Student: How does a small helical binder grip a surface of strands where oily side chains lie among charged ones? The target is peroxynitrite isomerase from Actinomycetes.

Target sequence: MNIDIEVPEGLDPQLTALGWMVGSWEGTGNGTDHDGRDFEFEQRIQFWPGGGPYMYYLAQAFELDADGKPGAMLDMETGFWRPRPDASLEVTLTNSGGWTEVLVGKIQITRIDLRSDAVMRTESASVEHSAGQRLYGKVEGDLMYALDRATTQHELRPHMWARLKRV

Starting binder: MSEKVDQREFFRKLKEAFRFLVSTDSPDEEEKKEIKKELKELISASKSIKRHALEEAKKLIDKI

Folding the sequences together gives this model.
Amino acid sequence: MNIDIEVPEGLDPQLTALGWMVGSWEGTGNGTDHDGRDFEFEQRIQFWPGGGPYMYYLAQAFELDADGKPGAMLDMETGFWRPRPDASLEVTLTNSGGWTEVLVGKIQITRIDLRSDAVMRTESASVEHSAGQRLYGKVEGDLMYALDRATTQHELRPHMWARLKRV
Amino acid sequence: MSEKVDQREFFRKLKEAFRFLVSTDSPDEEEKKEIKKELKELISASKSIKRHALEEAKKLIDKI
């Protein structure tokens, strides 16, 4: 089911810098998990303004099988992207793997850098995720990102990256 | 060179290219050349990198 984008008139002025992200995005990506297993995935990302200086964020990733068809869900995460007047950015999110994360960073036109400020995990979290670092940007109209992950067993290293087209 | 390419090293170089493309004030032509060269070498040496990932890397090189 595709959700139609309804960008309200009078988008909060603080969301202007992220306005290009509003909507639905789909594409493919690649990653390496904490055990060193390489995988391909399809991903859907949505950003929706809420009427104030924040936007809703939802990302859903599905691992691709050997034939390139979507299979099991890898994860999903949701939260809010909260830009500030000084071009700093705060993100609060919760991941289906059992953690919640506060990220902080900055916006430089379409380049967005984020790093974890805090991570809290449930007892049964699927991975001992301890920190993340993310680069987002616009490449030829596409949404692209690179995500590094640290766990209690290793420092930050590449985890996932993707390029998504607006749908 | 016929070294196996580590997937994480490939991703690091792809991230460098991506960062360069989205940066607003970073037109160091020497750095740009080095990033292109390193990524091309990884693409050429790669037998373990997925085809989709290689195609995306080639698109980034063309854009730089």
């Amino acid at each position: 089911m595709n959700i139609d984008i309804e960008v309200p008139e009078g988008l909060d002025p603080q969301l202007t810098a992220l306005g290009w992200m509003v909507g639905s995005w789909e594409g493919t990506g690649n990653g390496t998990d904490h055990d060193g297993r390489d995988f391909e995935f399809e991903q859907r990302i949505q950003f929706w303004p809420g009427g104030g200086p924040y936007m809703y964020y939802l990302a859903q990733a599905f691992e691709l099988d050997a034939d390139g068809k979507p299979g099991a869900m890898l994860d999903m995460e949701t939260g809010f992207w909260r830009p500030r007047p000084d071009a700093s950015l705060e993100v609060t999110l919760t991941n289906s793997g059992g953690w919640t994360e506060v990220l902080v960073g900055k916006i430089q036109i379409t380049r967005i850098d984020l790093r974890s400020d805090a991570v809290m995990r449930t007892e049964s979290a699927s991975v001992e995720h301890s920190a993340g670092q993310r680069l987002y940007g616009k490449v030829e109209g596409d949404l692209m990102y690179a995500l590094d992950r640290a766990t209690t067993q290793h420092e930050l290293r590449p985890h996932m990256w993707a390029r998504l087209k607006r749908v | 060179m016929s070294e196996k390419v580590d997937q994480r090293e490939f991703f690091r170089k792809l991230k460098e290219a991506f960062r360069f493309l989205v940066s607003t004030d970073s037109p160091d032509e020497e750095e740009k050349k080095e990033i292109k060269k390193e990524l091309k070498e990884l693409i050429s040496a790669s037998k373990s990198i997925k085809r989709h990932a290689l195609e995306e890397a080639k698109k980034l090189i063309d854009k730089i």

Tutor: It has to cover the oily parts while accommodating the charges. All structures and binding effects here are predictions and may be mistaken. Each round is compared with the incumbent, the best design so far.

Student: What does F to D at binder position 18 do?

Tutor: Predicted binding is much weaker. In the first helix, F18 lies against target L135, V139, M144 and their neighbours. D18 yields no reliable pose, probably because a small charged group suits this oily patch poorly.

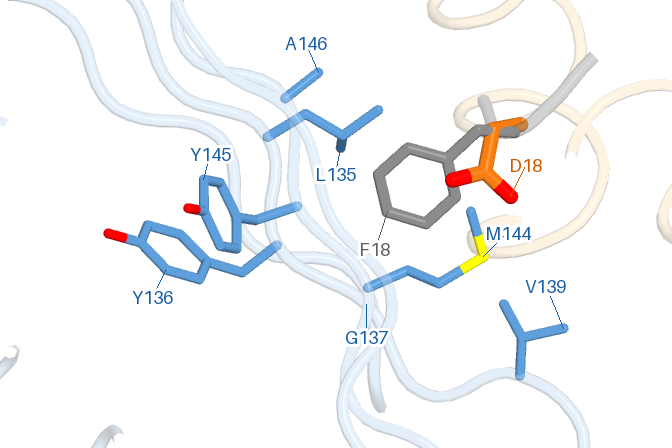
F to D at position 18 near target L135, V139 and M144, with the old side chain gray, the new orange and target residues blue. Each close-up shows one of several predicted models, with close polar atoms joined by dashes; some don't hold up in repeat predictions, and the text doesn't count them.

Student: And K to E at position 50, A to M at 53 and K to R at 59?

Tutor: Together they are predicted to destabilize the complex severely. The binder's loop residue K50 touches target E40, while third-helix A53 meets target W161 and K59 grazes target R163. E50 might repel E40, but without a dependable pose the cause is uncertain.

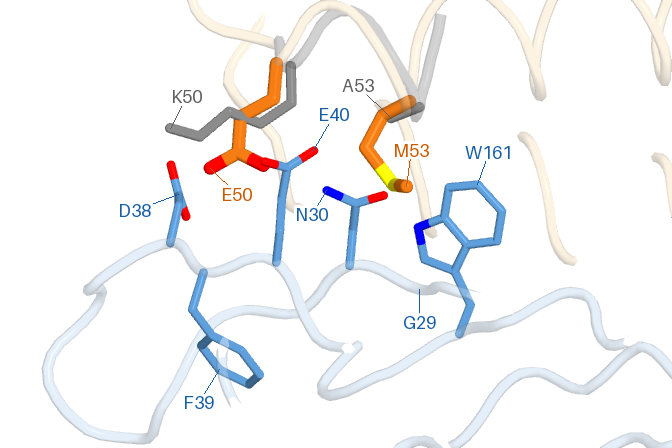
K to E at 50 and A to M at 53, overlaid on the earlier pose, near target E40 and W161.

Student: What about L to Y at position 14 with K to S at 50?

Tutor: Expect a far weaker binder. Y14 keeps the first helix's contact with target W161 and adds M144; S50 trades target E40 for a hydrogen bond to N30. These contacts don't explain so large a drop.

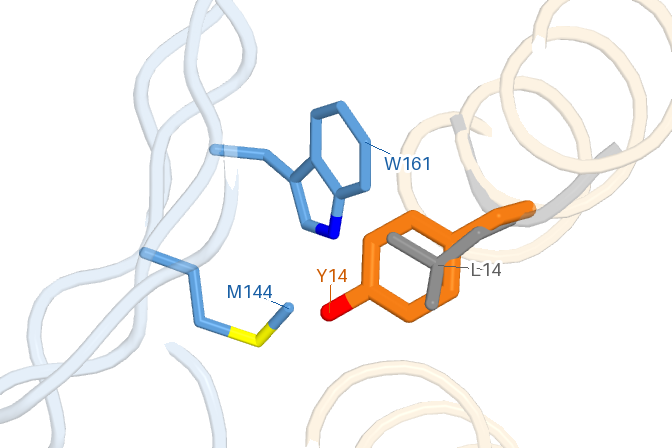
L to Y at position 14 beside target M144 and W161.

Student: R to K at position 19?

Tutor: It is predicted to be tolerated, with no real change. Binder K19 keeps target L135 but leaves R111, so lost packing may offset reduced repulsion. The incumbent stays.

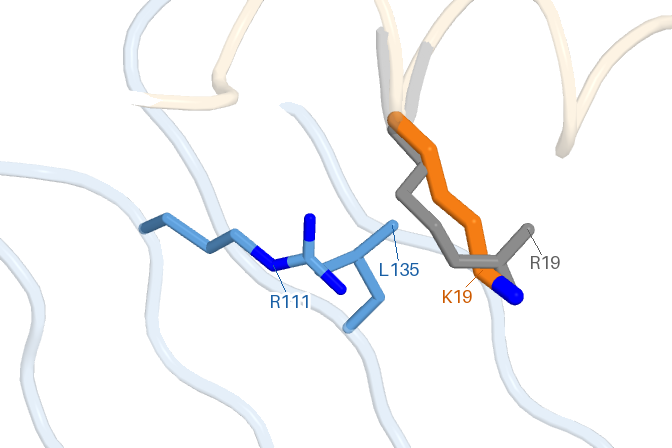
R to K at position 19 beside target R111 and L135.

Student: K to N at position 50 with E to Y at 56?

Tutor: The pair is predicted to diminish binding greatly. Binder E56 touches target W161 and forms a salt bridge with R163, which tyrosine cannot do. No trustworthy pose emerges, and neither swap can be singled out.

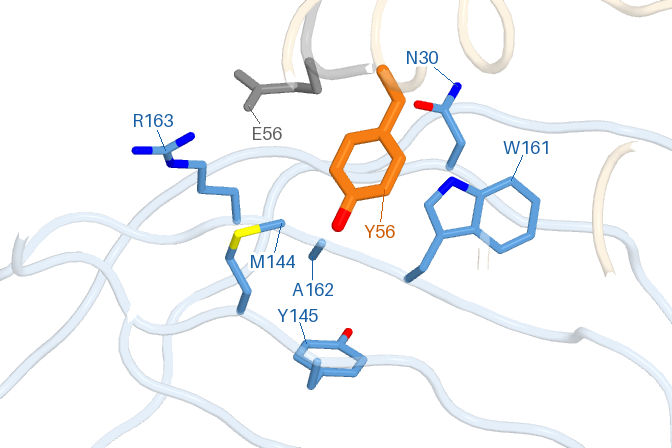
E to Y at position 56 near target W161 and R163.

Student: F to M at position 11?

Tutor: Predicted binding is stronger, making this the incumbent. Like F11, binder M11 rests on target G31, P158 and W161, but it exchanges N30 for H159. A flexible chain may fit here better than a rigid ring.

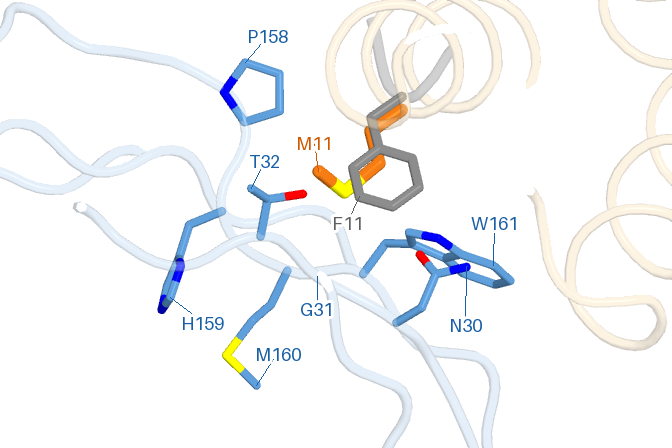
F to M at position 11 among target G31, P158, H159 and W161.

Student: H to T at position 52 with K to L at 63?

Tutor: These third-helix swaps are predicted to stabilize the complex, and both are kept. Binder H52 hydrogen bonds to target T28, whereas T52 bonds to N30 and E40. L63 still touches target E140 but loses the salt bridge. The new bonds may help, though neither swap is isolated.

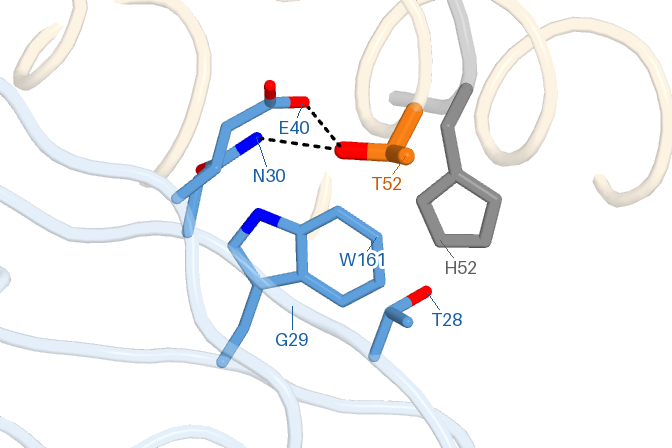
H to T at position 52 near target T28, N30 and E40.

Student: K to N at position 50 alone?

Tutor: That is expected to be a weaker binder. K50 now stretches along target N30, D38, F39 and E40. N50 hydrogen bonds to N30 and touches E40, but gives up D38 and F39, along with a positive charge that probably suits these acidic neighbours.

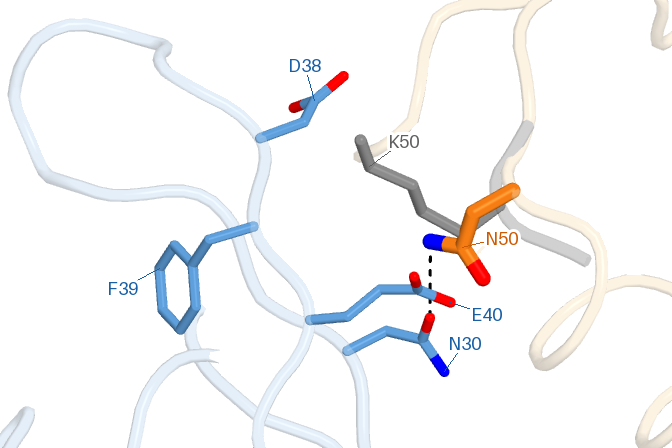
K to N at position 50 near target N30, D38, F39 and E40.

Student: K to R at position 50, A to D at 53 and E to L at 56?

Tutor: The combination is predicted to be very damaging, leaving no credible pose. R50 preserves the charge, but D53 puts an acid where the binder meets target W161, and L56 cannot form the salt bridge to target R163. Either might contribute.

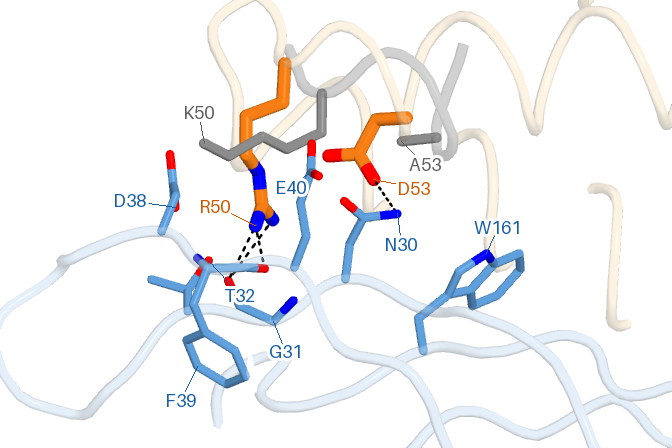
K to R at 50 and A to D at 53 near target E40 and W161.

Student: T to P at position 24?

Tutor: Predicted binding is about the same, so the incumbent stands. In this binder loop, proline retains target I109 and adds Q108, while hydrogen bonds from binder Q7 and R8 slip, perhaps cancelling any gain.

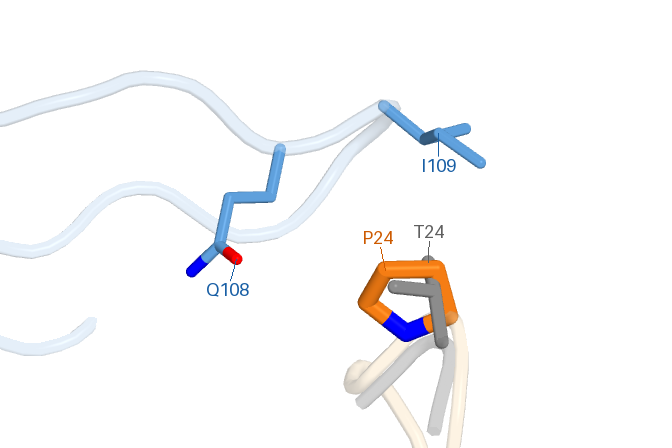
T to P at position 24 beside target Q108 and I109.

Student: R to K at position 19, on the current incumbent?

Tutor: Again it is predicted to be tolerated without gain. This time binder K19 mirrors arginine, touching target L135 and the like-charged R111. Either long, basic side chain seems to serve.

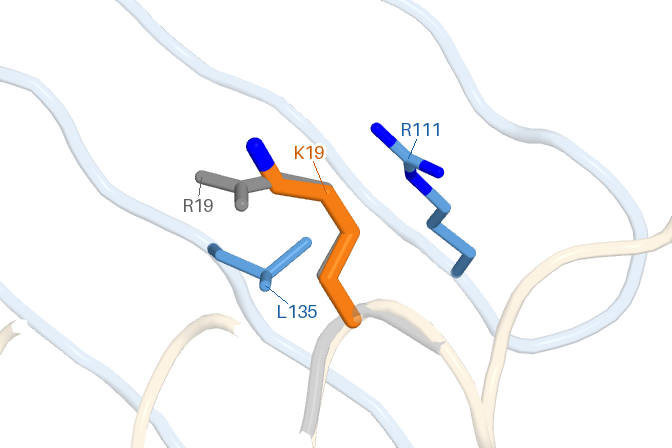
R to K at position 19 near target R111 and L135.

Student: Q to F at position 7 with R to T at 19?

Tutor: Predicted binding is weaker. Binder F7 contacts target N30, G31 and D38 but cannot keep glutamine's hydrogen bond to the G31 backbone. T19 holds target L135 and loses R111. Either loss could matter.

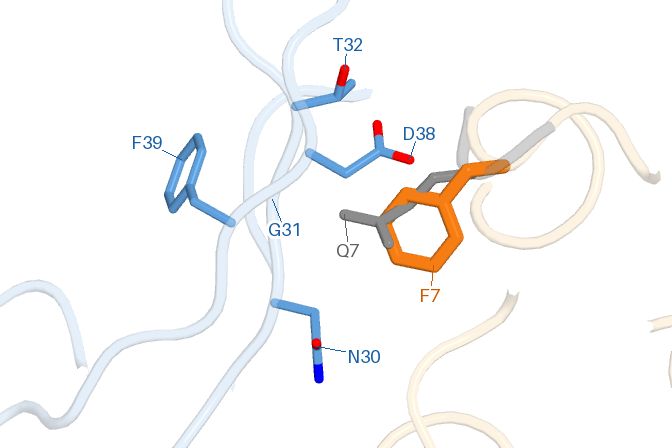
Q to F at position 7 near target N30, G31 and D38.

Student: R to S at position 8, A to L at 17 and T to S at 52?

Tutor: They are predicted to destabilize the complex greatly, and the binder shifts. R8 hydrogen bonds to the target backbone at T32, D33 and P158, whereas S8 makes no lasting contact. Position 17 stays off the target, and S52 keeps only target E40. Losing the arginine anchor is a plausible cause, though not isolated.

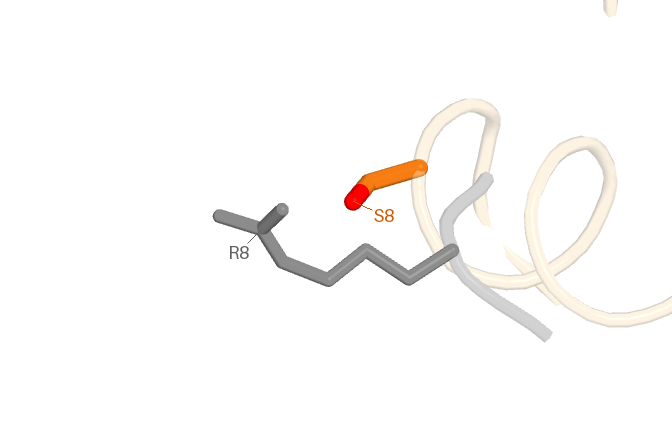
R to S at position 8, with the old binder overlaid on the new pose and no target residue near enough to draw.

Student: R to F at position 12, K to Y at 15 and T to I at 24?

Tutor: This is expected to be a much weaker binder, with a displaced pose. F12 still touches target P158, but I24 lets go of target I109. Y15 reduces the salt bridge with target D148 to a hydrogen bond and leaves L135, which may contribute.

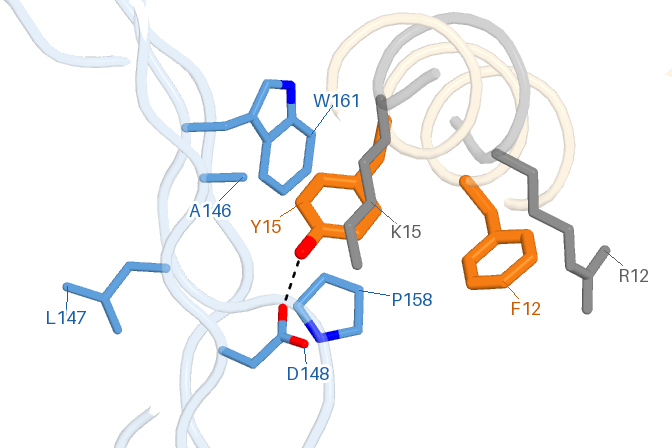
R to F at 12 and K to Y at 15 near target D148 and P158, with the old binder overlaid on the new pose.

Student: T to P at position 24, K to N at 50 and A to L at 53?

Tutor: The trio is predicted to boost binding and becomes the incumbent. P24 adds target Q108, N50 hydrogen bonds to target N30 and E40, and L53 spans target N30 and W161. Alone, P24 was neutral and N50 unfavorable, so leucine's extra reach may be responsible, possibly only in this combination.

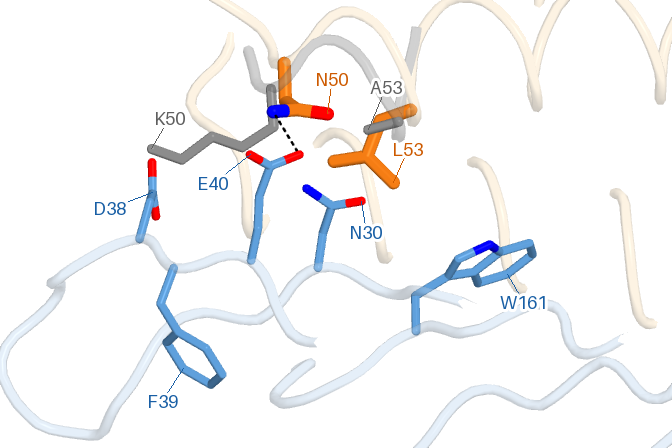
K to N at 50 and A to L at 53 near target N30, E40 and W161.

Student: E to L at position 56?

Tutor: It is predicted to diminish binding. Binder L56 retains target M144 and W161 but loses the salt bridge to R163. That charge pair seems valuable, since a new one between binder K59 and target E140 doesn't compensate.

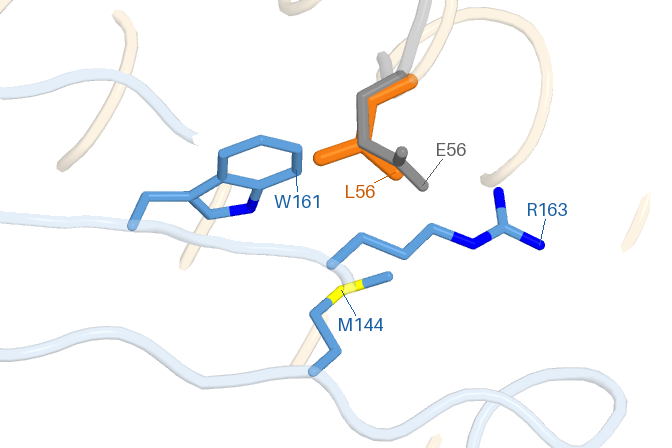
E to L at position 56 beside target M144, W161 and R163.

Student: V to I at position 22?

Tutor: Predicted binding is far weaker, with no reliable pose. Binder V22, late in the first helix, rests against target R111. The extra carbon may crowd it, but the contacts don't establish why.

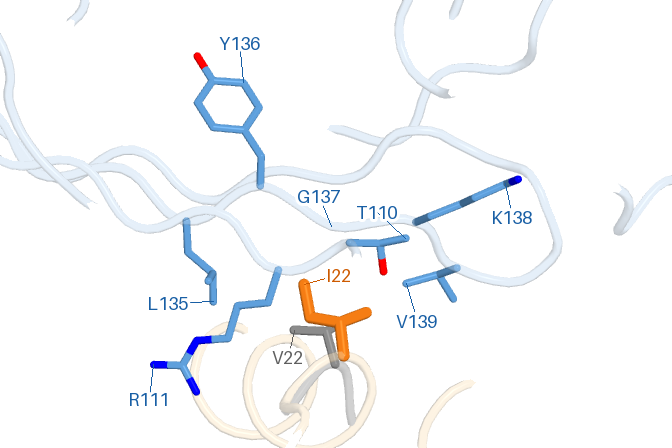
V to I at position 22, overlaid on the earlier pose, near target R111, L135 and G137.

Student: Which design comes out best?

Tutor: The one carrying M11, P24, N50, T52, L53 and L63, with much stronger predicted binding than the start.

Its sequence: MSEKVDQREFMRKLKEAFRFLVSPDSPDEEEKKEIKKELKELISASKSINRTLLEEAKKLIDLI

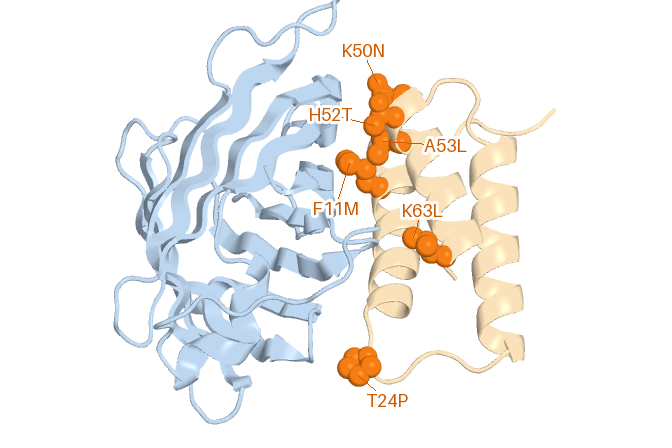
The final complex, with target pale blue, binder pale orange and changed side chains as orange spheres.

Student: So what does this target want?

Tutor: The predictions favor a nonpolar centre: binder F18 over target L135, V139 and M144, with flexible M11 and, probably, L14 and L53 around target W161. At the rim they favor an acid at 56 facing target R163. Less certainly, they favor binder Q7 and R8 bonding to the target backbone, K15 pairing with target D148, and polar residues at 50 and 52 near target N30 and E40, with N50 succeeding only in combination. Position 19 accepts arginine or lysine, and 24 threonine or proline. They argue against putting an acid at 18, removing the one at 56, or enlarging V22 to isoleucine.